The binder covers a surface of the target, a DUF4326 domain-containing protein from Actinomycetes, that consists mostly of loops, bordered by helices and a strand. It is rich in arginine and lysine, with tryptophan, tyrosine and proline among them. The binder is a 69-residue minibinder with three helices. All structures and changes in binding described here are predictions, and none has been measured.

Target sequence: MAAPTRYQRSRRKGHHVPAGVTYVGRPTKWANPFGKQELRPRFGDGWREEAGRRFHRMIAERRAGDPSERGSAYPSDEEIRAELVGLDLSCWCPIPKKGEPDWCHAAALISIANDIDDPTLR

Starting binder sequence: QLDNVTDADIDAMFDAYLEGEGPAFLPPSYARLAYELYMEIPDEESEDGKIIKDIYDYFKENGQLDDLQ

Computed backbone of the complex, before any changes:
């Protein structure tokens, strides 16, 4: 079985998201609670990577027993596993270069849902 | 709530925009989706970002986003 894949939404020809992929951006419950409105004033064009890093830290802190308010409100690891296991996911984030970490929350969700060791969640 | 939005729903909005050659023929029900996508899109100068911004600006100028700001 192929491992789940993270897709970037794009209208460029040949880059369409396949049928059956689950969208995990706004306004779904899977959206990253750290967003452009909060972060862009401080981080400029880097706000999306910062949002992804904050999402990963939120999950790590929650797993360590010290969840933030946002970490407590976000669907639990058990809920993520129950609903997203085996699913390919889509969001708007650029796909990283080969060998670079994927800071998109969708990549974190794939790792959580499928019990994949993810260095970005350490 | 809009928590069941799919990639197909987003594509339908883009297709409607392109068919009508602009935002003017979009149903007002797209106002909330356009707002949410505008708040998330990382590159407003991309092809997708320009379309989302055009739709967002249209609904904003017509007073259809007032309760979302």
């Amino acid at each position: 079985m192929a491992a789940p894949t993270r897709y970037q939404r794009s209208r460029r020809k040949g880059h369409h998201v396949p049928a059956g992929v689950t969208y995990v951006g706004r306004p779904t419950k899977w959206a990253n609670p750290f967003g452009k409105q909060e972060l862009r004033p401080r981080f400029g064009d880097g706000w999306r990577e910062e949002a992804g890093r904050r999402f990963h830290r939120m999950i790590a802190e929650r797993r360590a027993g010290d969840p933030s308010e946002r970490g407590s409100a976000y669907p639990s690891d058990e809920e993520i596993r129950a609903e997203l296991v085996g699913l390919d996911l889509s969001c708007w984030c650029p796909i990283p270069k080969k060998g670079e970490p994927d800071w998109c929350h969708a990549a974190a969700l794939i790792s959580i849902a499928n019990d994949i060791d993810d260095p970005t969640l350490r | 709530q809009l928590d069941n939005v799919t990639d197909a729903d987003i594509d339908a909005m883009f297709d409607a925009y392109l068919e009508g050659e602009g935002p003017a023929f979009l149903p007002p029900s797209y106002a909330r989706l356009a707002y949410e996508l505008y708040m998330e899109i990382p590159d407003e100068e991309s092809e997708d970002g320009k379309i989302i911004k055009d739709i967002y600006d249209y609904f904003k100028e017509n007073g259809q986003l007032d309760d979302l700001q």

Each mutant is made from the incumbent, the best design so far, and compared with it. Mutated positions always belong to the binder.

## Mutant 1: positions 11 and 44

Changing D to I at position 11 and E to D at position 44 gives a large predicted loss. In the starting design, D11 in helix 1 forms a salt bridge with target R9, and loop residue E44 pairs with target K36 and R40. The mutant cannot be placed reliably on the target. One mutation removes a charge and the other shortens its reach, so either could be responsible. Neither is kept.

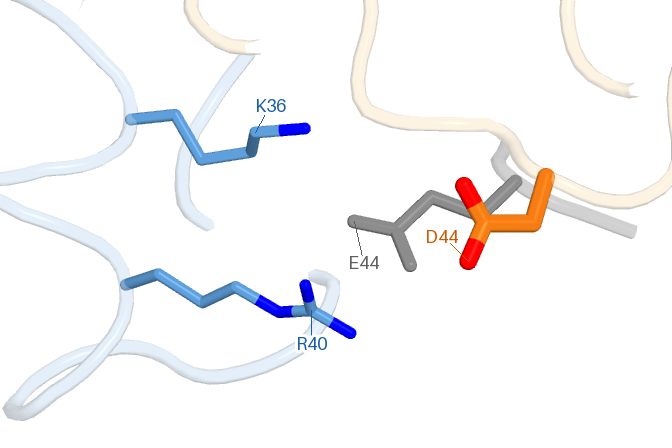
E to D at position 44 near target K36 and R40, with the mutant laid onto the earlier design's pose (old side chain gray, new one orange, target residues blue). Throughout, dashed lines are the polar contacts of just the one model drawn; the text goes by what most predictions agree on, which may be fewer bonds.

## Mutant 2: positions 7 and 14

With D to E at position 7 and F to D at position 14, both in helix 1, the mutant comes out behind in the prediction. E7 preserves the salt bridge to target R9 and hydrogen bond to S90. D14 pairs with target R9 and R11 but gives up the phenylalanine's contact with W92, which binder I10 also loses. Reduced nonpolar packing may outweigh the new charge pairs, though the mutations cannot be separated. Both are dropped.

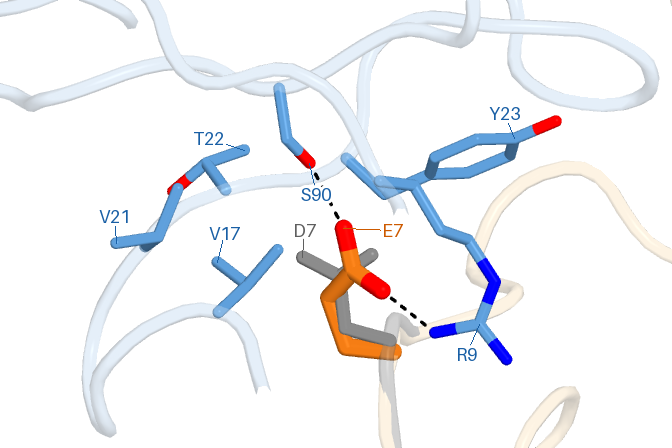
D to E at position 7, with target R9, V17, Y23 and S90.

## Mutant 3: position 44

E to W at position 44 produces a predicted loss. The tryptophan lies against target K36 and R40, where the glutamate formed salt bridges. Packing appears to be a poor substitute for negative charge beside these basic side chains, and E44 stays.

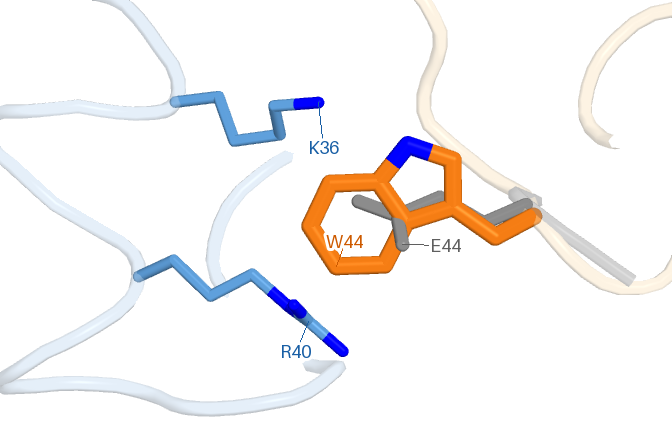
E to W at position 44, with target K36 and R40.

## Mutant 4: positions 3 and 14

D to L at position 3 and F to I at position 14 leave predicted binding about level. Loop position 3 only grazes the target near P27 and T28 with either side chain. I14 still rests on target R11 but no longer reaches W92. That contact may be dispensable, or the leucine may offset its loss. The incumbent stands.

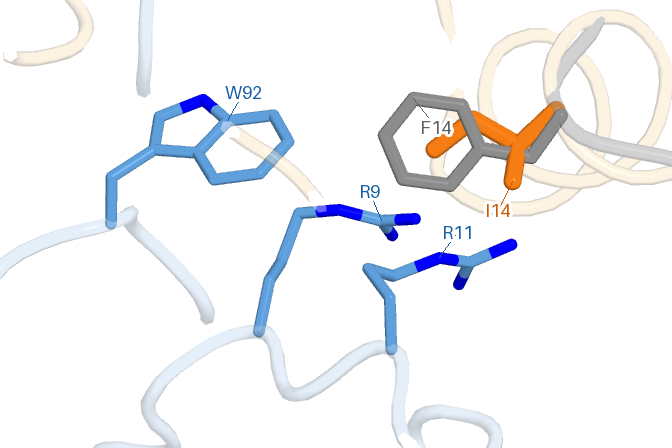
F to I at position 14, with target R9, R11 and W92.

## Mutant 5: positions 39 and 41

The prediction is essentially unchanged by M to L at position 39 with I to V at position 41. In helix 2, leucine lies against target R26 as methionine did. In the following loop, V41 keeps the backbone hydrogen bond to target K36 but loses isoleucine's contact with W92. A level result for the pair does not show that each is harmless, and neither is adopted.

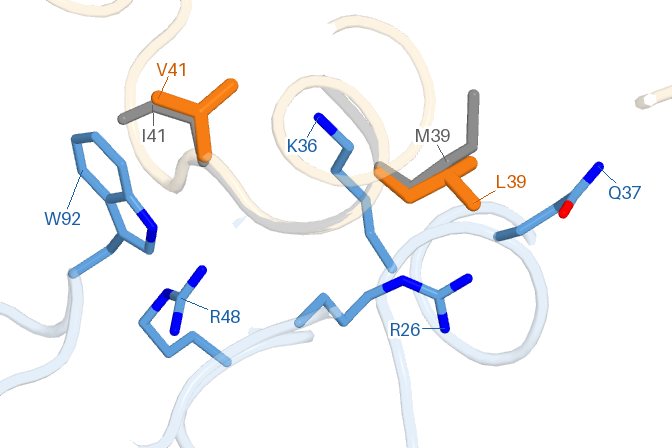
M to L at position 39 and I to V at position 41, with target R26, K36 and W92.

## Mutant 6: position 40

E to D at position 40 yields a predicted gain. Like the glutamate, this helix 2 aspartate packs against target R26 and W92, hydrogen-bonds to the R26 backbone and makes a backbone hydrogen bond with R48. It gives up contact with target G25 and adds a salt bridge to R48. The shorter side chain probably positions its charge better between the arginines. This mutant becomes the incumbent.

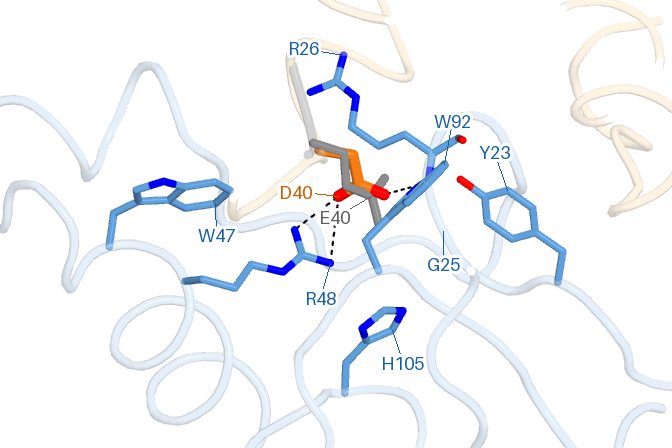
E to D at position 40, with target G25, R26, R48 and W92.

## Mutant 7: position 39

M to R at position 39 comes out far behind in the prediction. Methionine packed against target R26 and Q37, whereas arginine hydrogen-bonds to Q37 and brings positive charge close to R26. Binder E36 loses its salt bridge to R26, and binder D40 switches from target R48 to R26. Repulsion plausibly upsets the surrounding charge pairs, so M39 remains.

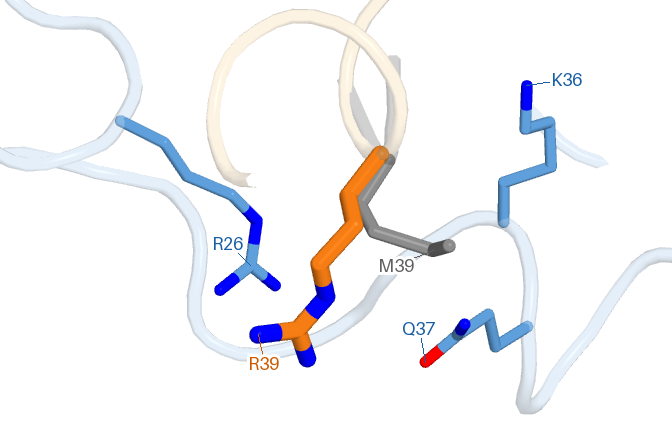
M to R at position 39, with target R26, K36 and Q37.

## Mutant 8: position 36

A large predicted loss follows E to I at position 36. The helix 2 glutamate lies against target R26 and P27 and forms a salt bridge with R26. With isoleucine, no dependable binding arrangement emerges. A branched nonpolar side chain cannot balance the arginine's charge, which is the likely cost. E36 is retained.

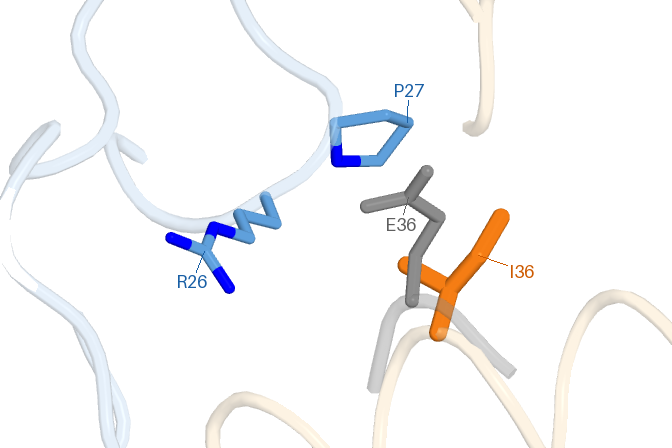
E to I at position 36, with target R26 and P27.

## Mutant 9: position 7

D to N at position 7 comes out ahead in the prediction. Asparagine replaces the salt bridge to target R9 with a hydrogen bond, keeps the bond to S90 and adds one to the V21 backbone. Its amide can donate hydrogen bonds, which a carboxylate cannot, and this may suit the site. Binder D11 loses a salt bridge it had been making to target R11, yet the mutant becomes the incumbent, carrying N7 and D40.

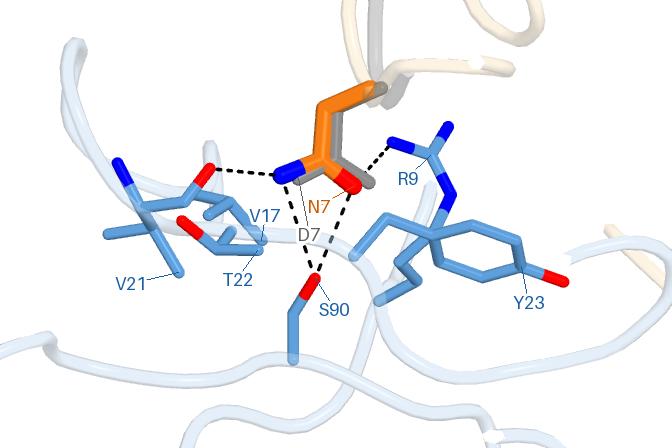
D to N at position 7, with target R9, V21 and S90.

## Mutant 10: positions 14 and 52

Combining F to I at position 14 with I to L at position 52 brings a predicted loss. I14 again touches target R11 without reaching W92, while L52 in helix 3 maintains contact with W92. Elsewhere, binder L37 gains target Y23 and binder M39 loses target R26. These shifts do not identify which mutation is costly, and both are discarded.

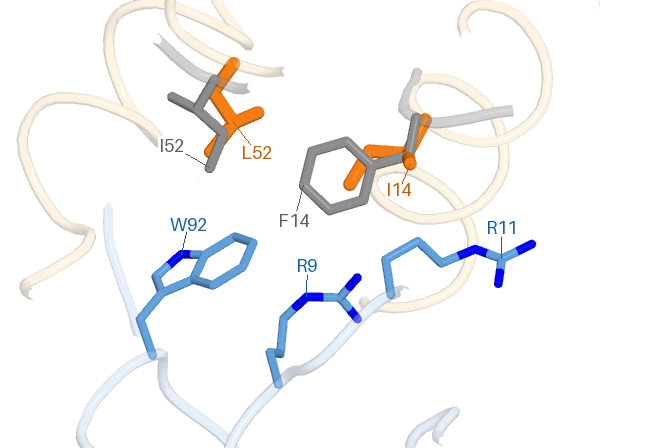
F to I at position 14 and I to L at position 52, with target R9, R11 and W92.

## Mutant 11: position 44

E to W at position 44, now in the design carrying N7 and D40, gives a large predicted loss. The salt bridges to target K36 and R40 disappear, and this time the tryptophan only brushes K36. Results in both backgrounds point to a need for acid here, and E44 stays.

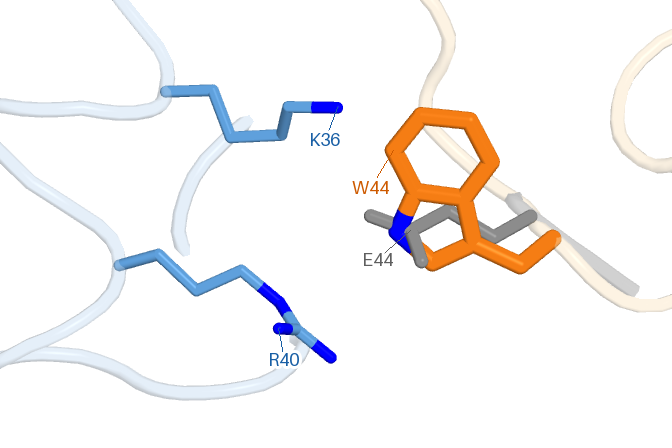
E to W at position 44, with target K36 and R40.

## Mutant 12: positions 7 and 41

N to K at position 7 with I to V at position 41 falls far behind in the prediction. N7 bonded to target R9, S90 and V21, and I41 engaged target K36 and W92, but the mutant has no trustworthy placement. Lysine could be repelled by R9, and valine offers less surface for packing. The pair does not separate these effects and is rejected.

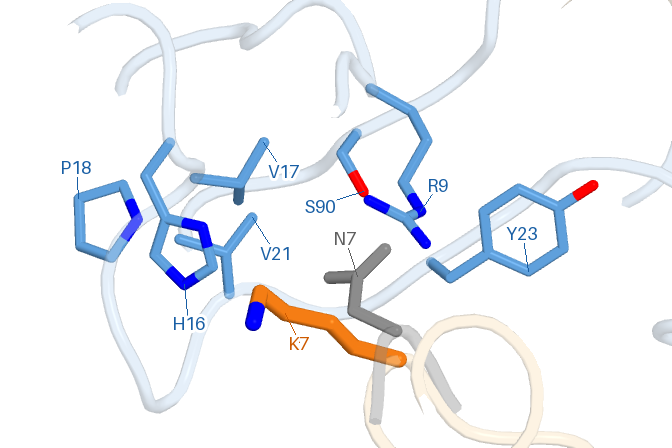
N to K at position 7, with target R9, V21, Y23 and S90.

## Mutant 13: position 41

On its own, I to V at position 41 causes a large predicted loss. The backbone hydrogen bond to target K36 survives, but the side chain, one methyl group smaller, misses W92. The same contact vanished in mutant 5 with no net cost, so its value may depend on the background or on the accompanying L39. Valine alone could explain much of the setback in mutant 12. I41 is kept.

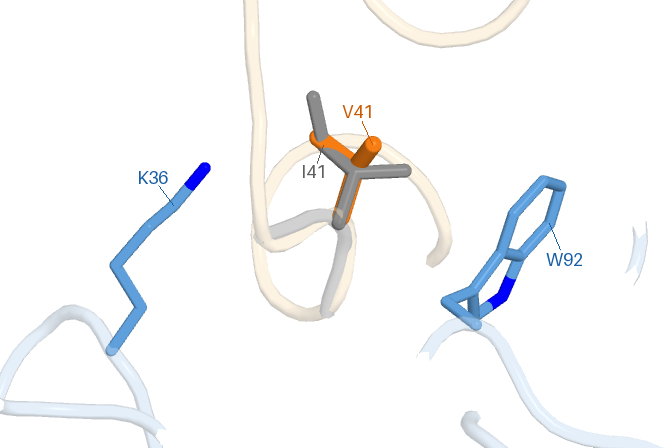
I to V at position 41, with target K36 and W92.

## Mutant 14: positions 14 and 18

F to L at position 14 together with L to E at position 18 delivers a predicted gain. L14 stays against target R11 and loses W92. Further along helix 1, L18 scarcely met R11, whereas E18 forms a salt bridge with it, and binder D11 regains its own. Surrounding this arginine with acids is a plausible benefit, although neither mutation is isolated. Both join the incumbent.

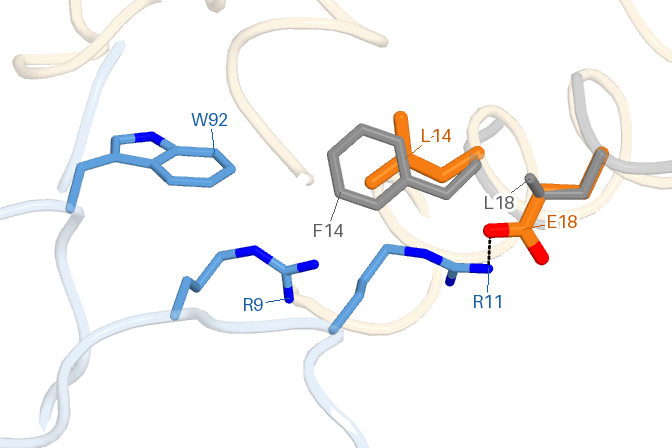
F to L at position 14 and L to E at position 18, with target R9, R11 and W92.

## Mutant 15: positions 7 and 52

The mutant with N to H at position 7 and I to L at position 52 comes out behind in the prediction. Histidine keeps hydrogen bonds to target R9 and S90 and packs against R9, V17 and Y23, but lacks the bond to the V21 backbone. L52 still meets target W92, while binder I10 no longer does. The bulkier ring may displace helix 1, but L52 also featured in the loss for mutant 10. Neither mutation is retained.

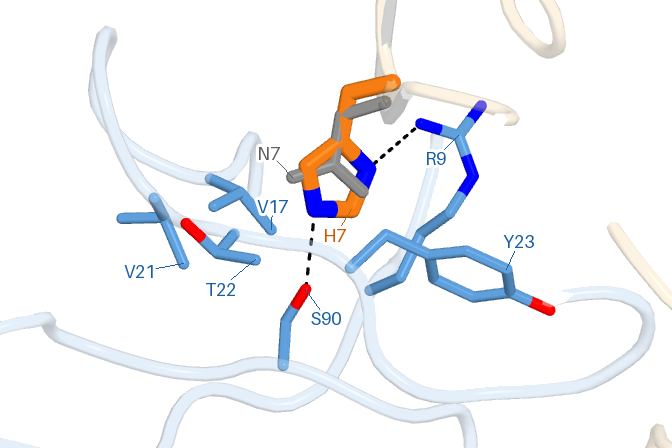
N to H at position 7, with target R9, V17, V21, Y23 and S90.

## Mutant 16: position 11

D to K at position 11 results in a large predicted loss. The aspartate bridges target R9 and R11, and with lysine the binder's position becomes uncertain. Reversing the charge probably turns attraction into repulsion. This agrees with mutant 1, which also removed the acid, and D11 remains.

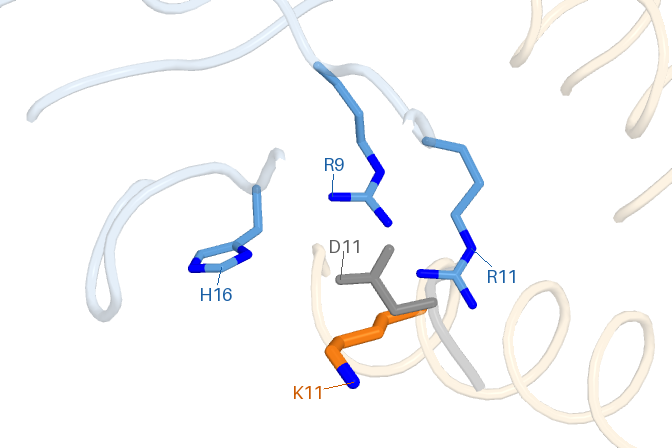
D to K at position 11, with target R9, R11 and H16.

## Mutant 17: position 48

For D to H at position 48, the prediction is a loss. The helix 3 aspartate contacts target S10, R11 and W92 and hydrogen-bonds to the R11 backbone. Histidine keeps the packing on R11 and W92 but loses S10 and the hydrogen bond, while binder N7 gains contact with target Y23. A compact acceptor seems to fit this loop better, so D48 stays.

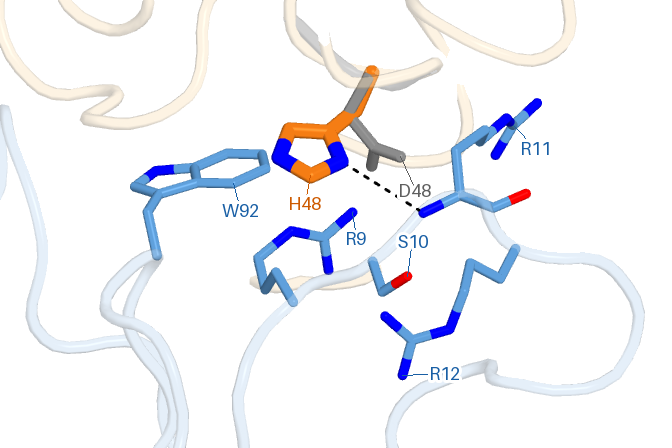
D to H at position 48, with target S10, R11 and W92.

## Mutant 18: position 33

L to F at position 33 comes out behind in the prediction. Both side chains make only glancing contact with target P27, but binder L37, one turn along helix 2, loses its packing on target W92. The larger ring may act indirectly by shifting this neighbor. The mutation is dropped.

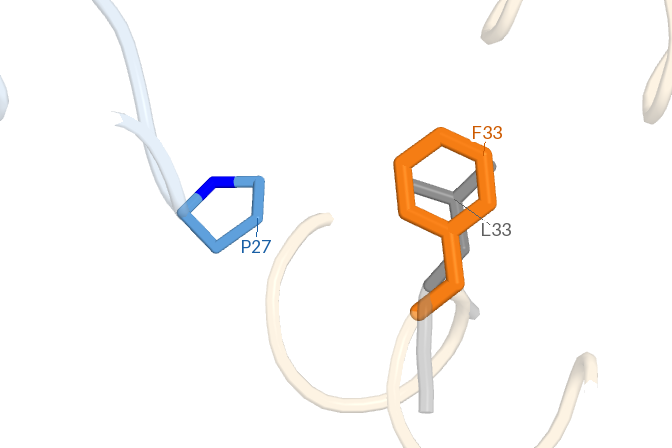
L to F at position 33, with target P27.

## Mutant 19: position 35

Y to R at position 35 leads to a large predicted loss. The helix 2 tyrosine lightly touches target R26 and Q37, and arginine finds no lasting partner. Binder D40 loses its salt bridge to target R48, and binder I41 its backbone hydrogen bond to target K36. Added positive charge or loss of the ring may unsettle this end of the helix. Y35 is retained.

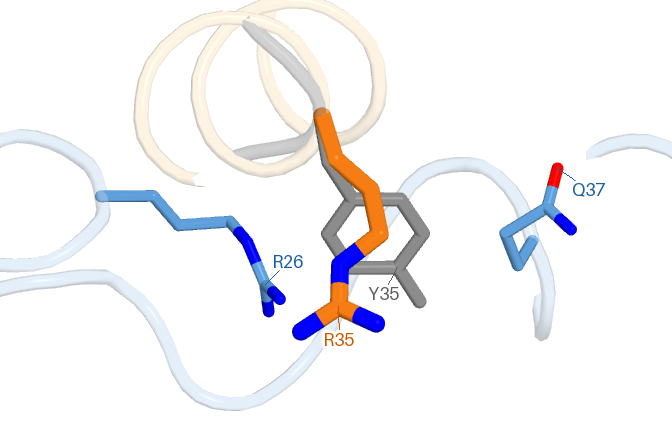
Y to R at position 35, with target R26 and Q37.

## The final design

The best design overall is mutant 14, which carries D to N at position 7, F to L at position 14, L to E at position 18 and E to D at position 40. It comes out far ahead of the starting design in the prediction, and its interface is modelled with confidence.

Final binder sequence: QLDNVTNADIDAMLDAYEEGEGPAFLPPSYARLAYELYMDIPDEESEDGKIIKDIYDYFKENGQLDDLQ

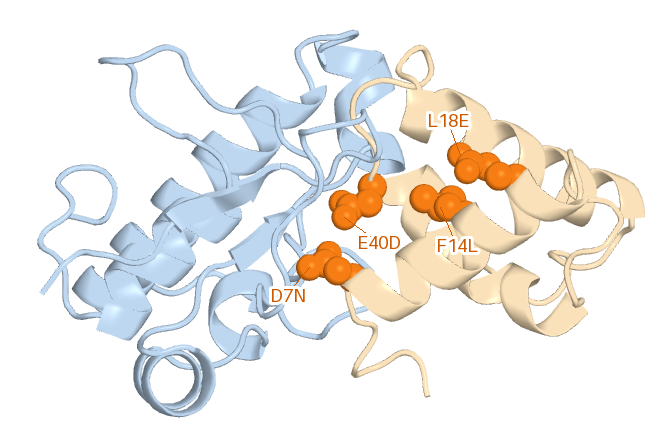
The whole final complex, with the target pale blue, the binder pale orange and side chains that differ from the start as orange spheres.

## What the target wants from a binder

The predictions favor acids placed against the target's basic residues: binder D11 at target R9 and R11, D15 and E18 at R11, E36 at R26, D40 at R48, and E44 at K36 and R40. Geometry matters as well as charge. Aspartate is preferred to glutamate at position 40, and position 7 favors neutral asparagine, which can bond to the target's V21 backbone. Binder D48 supplies a compact acceptor for the R11 backbone.

Target W92 is the nonpolar center, covered by binder I10, L37, I41, P42 and I52, while binder L2 and V5 rest on target P27. Isoleucine is the safer choice at positions 41 and 52, although the evidence at 52 comes only from paired mutations. Position 14 can do without an aromatic ring, at least alongside E18.

The predictions argue against positive charge at positions 11, 35 and 39, nonpolar replacements for the acids at 36 and 44, and larger rings in place of L33 or D48. Even positions with little direct contact call for care, because mutations there can disrupt neighboring interactions.